# Redesigning a minibinder for the GTPase RsgA

The target is the CP-type G domain of RsgA, a small ribosomal subunit biogenesis GTPase from Chlorobaculum tepidum.

Target sequence: SKEKEQVIVANIDQLVLITSFDDPPFNSRLVDRYLVFAESEKLPLLIVVNKIDLDEEGMVEEDLEVYRQLDCNICLVSAEDGRGIEELRELLRDRVSAFSGHSGVGKSTLINLLVGCEELRTAETSGKTGKGVHTTTSSAMFQLPGGGYVIDTPGIREF

Starting binder, 81 residues: MKSFAIYFKTYEGEEFYALGKAKRKDGKEISDEEVEELKKKFKKFVEENSDYKDDEELKKFIEEYASKLGYEIKIYRIRYL

Folding the sequences together gives this model.
Amino acid sequence: SKEKEQVIVANIDQLVLITSFDDPPFNSRLVDRYLVFAESEKLPLLIVVNKIDLDEEGMVEEDLEVYRQLDCNICLVSAEDGRGIEELRELLRDRVSAFSGHSGVGKSTLINLLVGCEELRTAETSGKTGKGVHTTTSSAMFQLPGGGYVIDTPGIREF
Amino acid sequence: MKSFAIYFKTYEGEEFYALGKAKRKDGKEISDEEVEELKKKFKKFVEENSDYKDDEELKKFIEEYASKLGYEIKIYRIRYL
Repeated sequence: SKEKEQVIVANIDQLVLITSFDDPPFNSRLVDRYLVFAESEKLPLLIVVNKIDLDEEGMVEEDLEVYRQLDCNICLVSAEDGRGIEELRELLRDRVSAFSGHSGVGKSTLINLLVGCEELRTAETSGKTGKGVHTTTSSAMFQLPGGGYVIDTPGIREF
Repeated sequence: MKSFAIYFKTYEGEEFYALGKAKRKDGKEISDEEVEELKKKFKKFVEENSDYKDDEELKKFIEEYASKLGYEIKIYRIRYL
């Protein structure tokens, strides 16, 4: 069987939306759409806000006020300086997590940090020259060193 | 209180969503099943009673309707798609 097909049909434990505090600016409309989608699908949602190293005065809490009132699961991280990464690992441990997020938020960088030295790339010929993942599917699956899996998706369609 | 995120469509075709929380007025814990039923009633109420002019009026209508059913709700955001 094709490994890509197995990943597509696998049950996931949670949806993980990767956003950023800035560069690009925090996009509350996107987060809202994911909340509506996740609730309709009865999936847990984890909101990851990357690039908090750009937030010198704690201004991210203004962006997050509504989501904290709603008791959303939120993880603040910086791929640049490593803040919050260990907390993120614990939130992903032993779960199958589908990662989503717009271009530029640092999704690929976070996946690389989480996967570390021993990664499985069943949908990619990862190495220095591989291009296997480009062709027929939009998802790749990575095994986490501490247990669990990340499914890298290009994002959900806007509804 | 329990959180909800709900999508609405009016009979005129307007689409929007609301993010909020609900609790029972009697102080007992609200269940997931009650929240789902409340969401269904909100969708039907909005579809059948779309005599509102803006977001604040819609918010008030939904909150007043919930109150008549024995629930207190807070709506933190309403946005049109």

The site is mostly helical. It offers a polar cluster at target S28, R29 and D32, and hydrophobic surface at target L35, V36, V66 and L70, with the acidic target E39 alongside. The binder meets it mainly with three β-strands.

Every structure and binding outcome here is computed rather than measured. Each variant is built on the best design so far, the incumbent, and compared with it. Target residues are labeled as such, and all others belong to the binder.

## 1. Y7→L

The Y7→L variant's predicted grip is tighter than the starting design's, so it becomes the incumbent. Tyrosine and leucine both only graze target V36 from the first strand, so the contacts do not explain the gain.

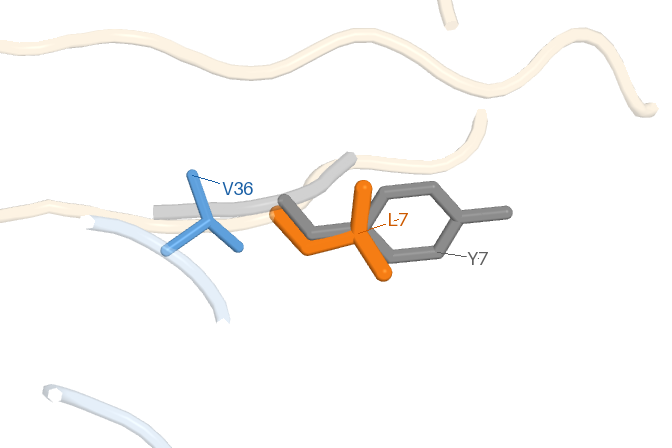
Y7→L beside target V36, with the old side chain in gray, the new one in orange and the target in blue. Here and below, any dashes link polar atoms that lie close in one sampled model; the text goes by what most predictions agree on, which may be fewer bonds.

## 2. A5→W

The A5→W variant is expected to bind far more weakly, and is dropped. On the first strand, alanine nestles against target V36 and E39, and its backbone hydrogen-bonds to the latter. Tryptophan reaches target L35 but loses that bond, while S3 stops packing against target L70. The bulky ring probably displaces the strand.

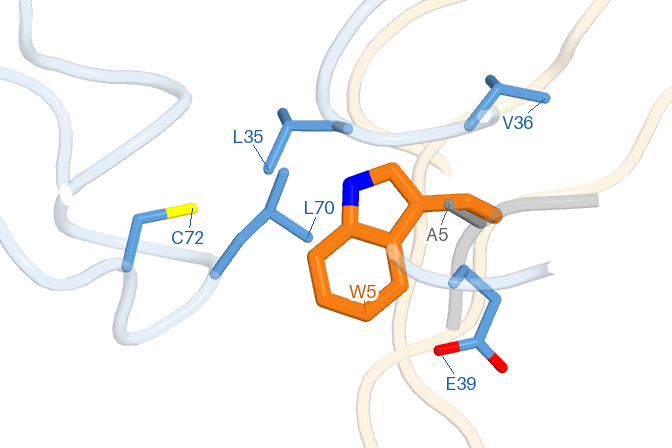
A5→W among target L35, V36, E39 and L70.

## 3. K21→R

For K21→R, the computed verdict is neutral, and lysine stays. Arginine at this second-strand position still rests on target L70 and hydrogen-bonds to the backbone of target Q69. The salt bridge to target D71 disappears, suggesting that it matters little.

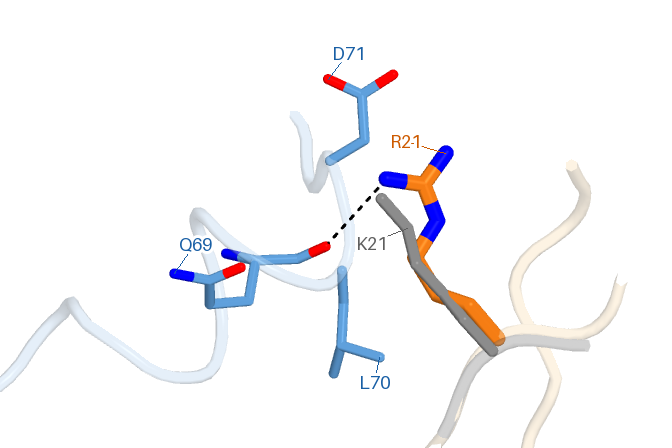
K21→R with target Q69, L70 and D71.

## 4. L81→V

With L81→V, predicted affinity holds steady, and the incumbent stands. The terminal leucine only brushes target R33 in this comparison, and valine only brushes target F159. So loose a contact plausibly leaves little to lose.

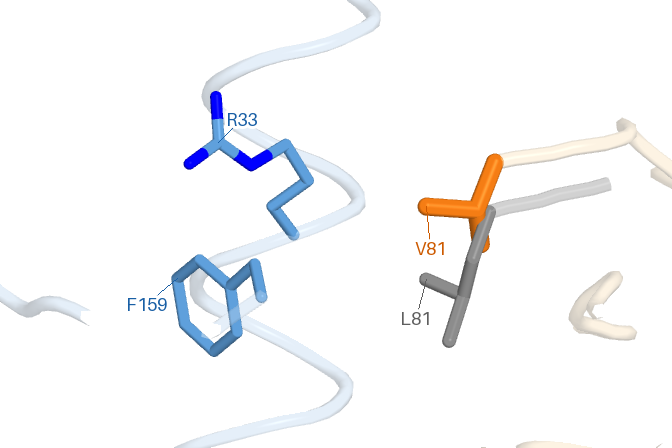
L81→V near target R33 and F159.

## 5. K39→R

Given K39→R, the binder is predicted to bind about as strongly, and the mutation is not kept. Lysine on the first helix forms a salt bridge with target E39, which arginine hardly reaches. However, E36 also ceases to sit near that same negative charge, so the effects may cancel.

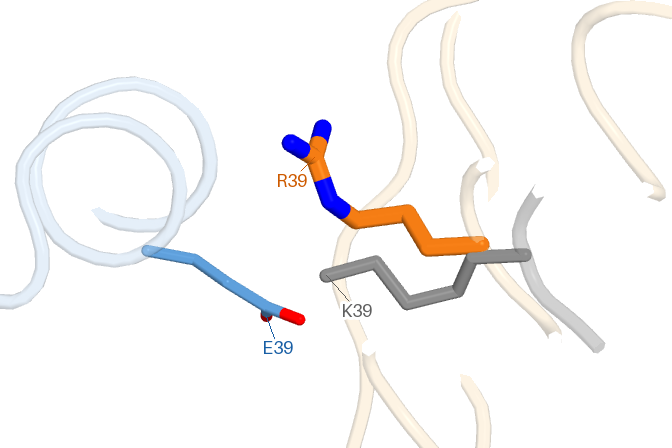
K39→R opposite target E39.

## 6. S3→M/K21→E/Y80→W

The binder bearing S3→M/K21→E/Y80→W is predicted to stick worse than the incumbent, and is set aside. Each position gives up a hydrogen bond: S3 to the backbone of target L70, K21 to the backbone of target Q69, and the Y80 backbone to target R29. Glutamate also cannot pair with target D71. New packing, including methionine against target L35, apparently fails to compensate, though no single mutation can be blamed.

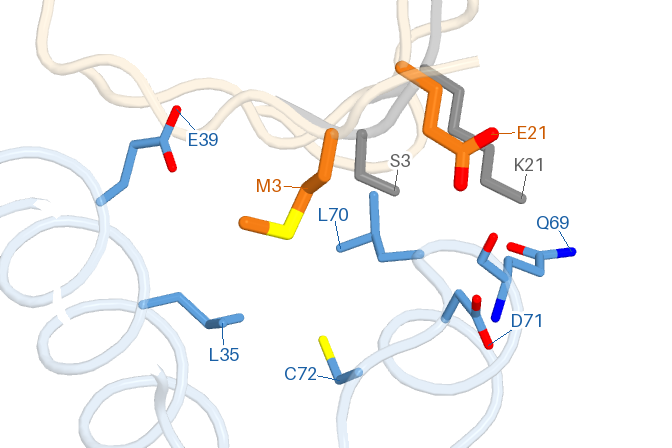
S3→M and K21→E with target L35, Q69, L70 and D71.

## 7. I6→V/K68→S/I73→V

The modelled grip of I6→V/K68→S/I73→V is slightly tighter, and all three mutations carry forward. They lie on the first strand, second helix and third strand, respectively. None touches the target consistently before or after, leaving the small gain unexplained.

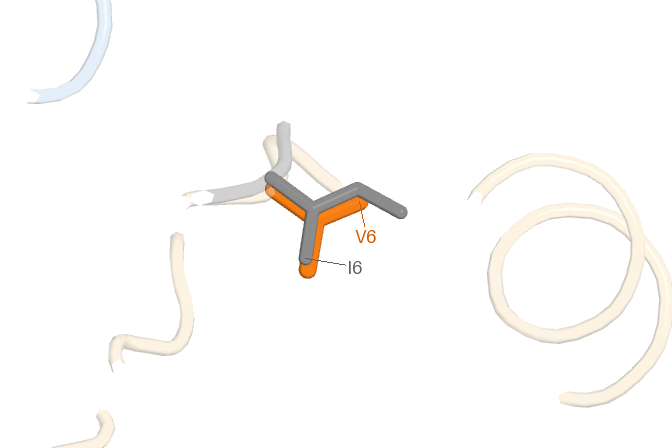
I6→V, with no target residue close enough to show.

## 8. R77→W

The R77→W variant is expected to show far weaker binding, so arginine stays. From the third strand, R77 forms a salt bridge with target D32, hydrogen-bonds to target Y67 and lies against target V66. With tryptophan, the binder cannot be placed reliably. Lost charge and added bulk are both plausible causes.

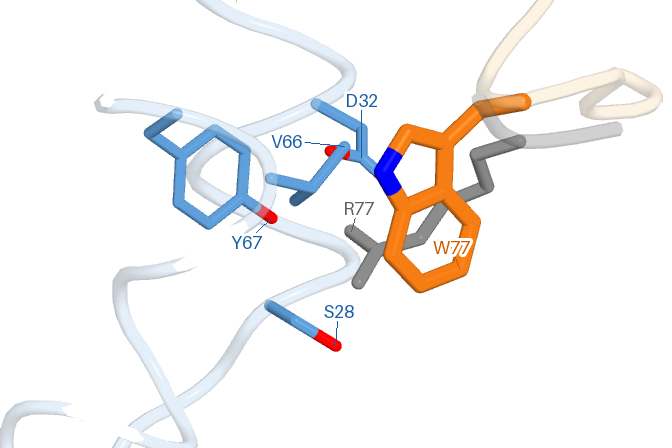
R77→W among target S28, D32, V66 and Y67.

## 9. K21→F/Y76→S/R79→H

For K21→F/Y76→S/R79→H, the predicted verdict is strongly unfavorable, and the incumbent remains. Beforehand, K21 and the third strand's Y76 both engage target Q69 and L70, while R79 hydrogen-bonds to target S28 and pairs with target D32. The variant yields no trustworthy arrangement of the complex, and the three effects cannot be separated.

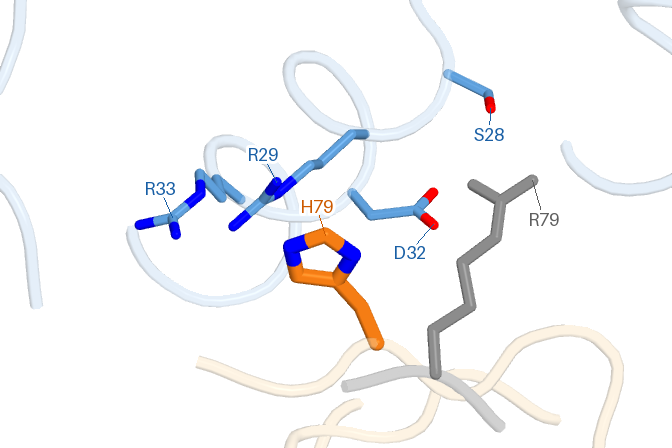
R79→H with target S28, R29, D32 and R33.

## 10. S50→V

With S50→V, computed affinity rises slightly, making this the new incumbent. Neither residue at this loop position makes lasting contact with the target, so any benefit is presumably indirect.

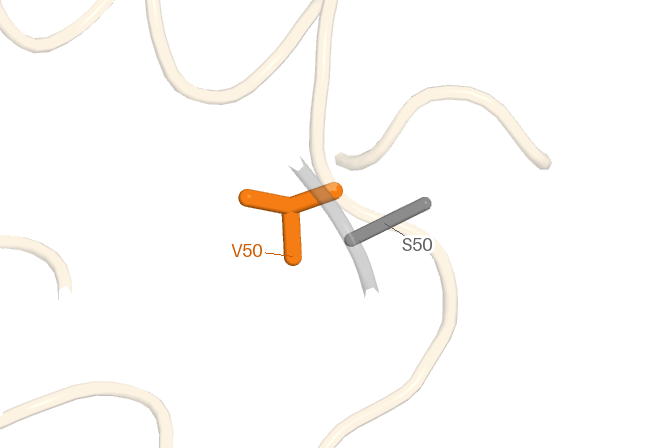
S50→V, with no target residue near enough to draw.

## 11. Y11→K/Y76→L/L81→V

Given Y11→K/Y76→L/L81→V, the binder is expected to bind about as strongly, and nothing is adopted. Loop position 11 stays out of the interface, and leucine takes over tyrosine's packing against target Q69 and L70, suggesting that the ring is dispensable. Position 81 loses its packing against target F159, while K74 gains a hydrogen bond to target Q69.

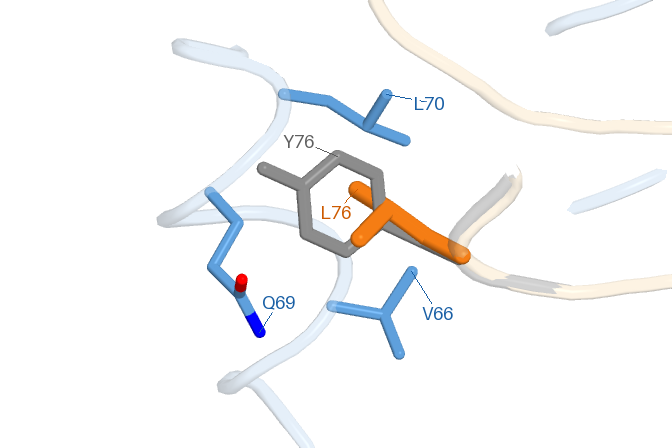
Y76→L beside target V66, Q69 and L70.

## 12. K53→M/K74→E/Y76→L

The binder bearing K53→M/K74→E/Y76→L is predicted to stick about as well as the incumbent, which stays. Leucine again covers target Q69 and L70, E74 merely skims target Q69, and loop position 53 makes no stable contact. K21 loses its bonds to target Q69 and D71 without evident net cost.

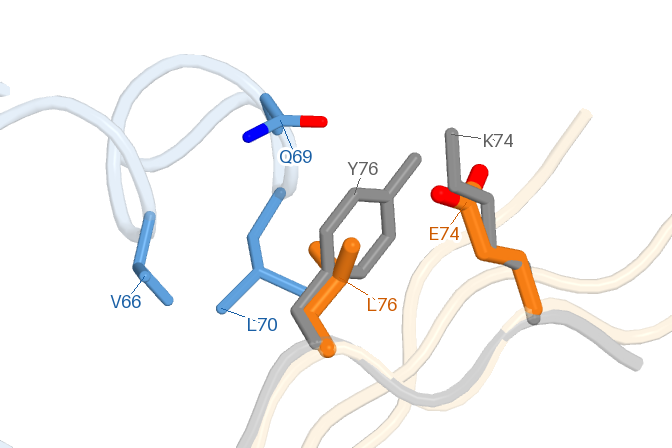
Y76→L and K74→E near target V66, Q69 and L70.

## 13. S3→L/F4→K/A5→S

The predicted grip of S3→L/F4→K/A5→S is far looser, and the variant is discarded. Position 3 lets go of target L70, whose backbone now hydrogen-bonds to K4. Serine at position 5 adds a hydrogen bond to target E39 but loses target L35, and Y17 on the second strand loses its hold on target D32. Together, the mutations seem to reseat the first strand in a way that new hydrogen bonds cannot offset.

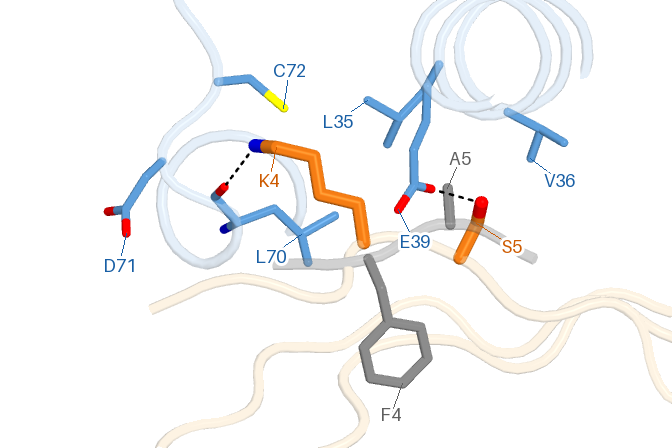
A5→S and F4→K with target L35, V36, E39 and L70.

## 14. K9→R/I75→V/Y76→L

The K9→R/I75→V/Y76→L variant is expected to bind slightly more strongly, and becomes the incumbent. Strand positions 9 and 75 have no persistent target contact, L76 preserves the packing against target Q69 and L70, and K21 loses its salt bridge. These contacts do not account for the gain, and the credit belongs to the set.

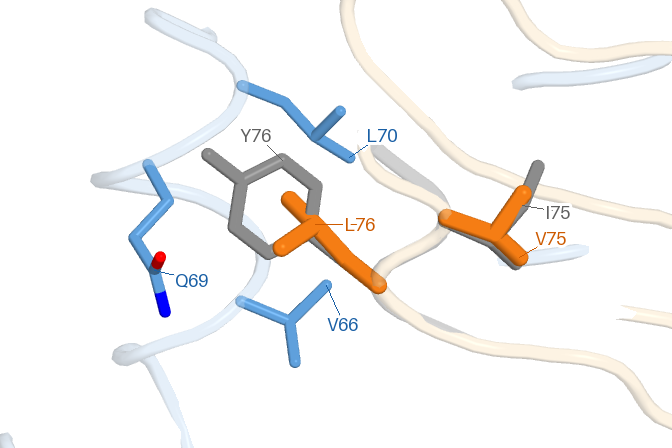
Y76→L and I75→V alongside target V66, Q69 and L70.

## 15. R79→T

For R79→T, the computed verdict is strongly unfavorable, so arginine is retained. Threonine still hydrogen-bonds to target D32, but the salt bridge is gone, as are the bond to target S28 and the packing against target R29. Farther away, S3 and A5 lose hydrophobic contacts. Arginine's charge and reach may therefore help position the whole sheet.

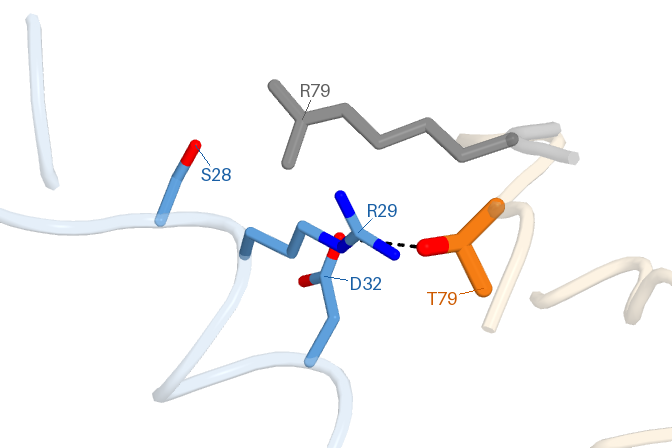
R79→T facing target S28, R29 and D32.

## 16. R77→L

The binder bearing R77→L is predicted to stick far worse, and the incumbent holds. Leucine scarcely reaches target D32 and loses target V66 and Y67. Since both leucine and the larger tryptophan fare badly, the likely common cause is the loss of arginine's charged, hydrogen-bonding tip.

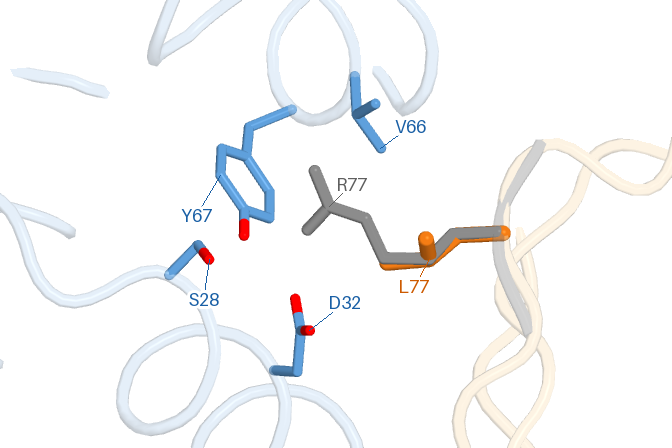
R77→L with target S28, D32, V66 and Y67.

## The final design and what the target wants

The best design is variant 14, carrying I6→V/Y7→L/K9→R/S50→V/K68→S/I73→V/I75→V/Y76→L. Its interface is confidently modelled, and its predicted binding is far better than the starting design's.

Final sequence: MKSFAVLFRTYEGEEFYALGKAKRKDGKEISDEEVEELKKKFKKFVEENVDYKDDEELKKFIEEYASSLGYEVKVLRIRYL

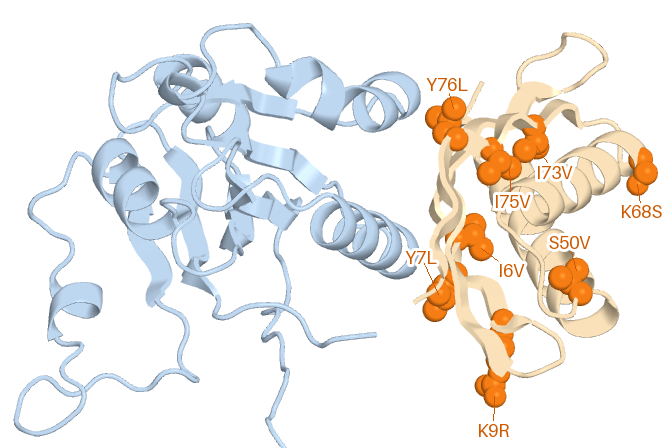
The final complex, with the target in pale blue, the binder in pale orange and the mutated side chains as orange spheres.

The predictions favor arginines at positions 77 and 79, both paired with target D32 and hydrogen-bonded to target Y67 and S28, respectively. They also favor a small alanine at position 5, against target L35, V36 and E39. Around these anchors, S3 bonds to the backbone of target L70, and either leucine or tyrosine at position 76 covers target Q69 and L70. Y17 and L19 also contact target D32, though neither is tested by mutation.

The changes to avoid, by these predictions, are uncharged replacements for either arginine, bulk at position 5 and wholesale rewriting of positions 3 to 5. Positions 21, 39 and 81 tolerate conservative swaps. The computed gains come from variants that leave the anchors intact and mostly alter residues with little or no target contact.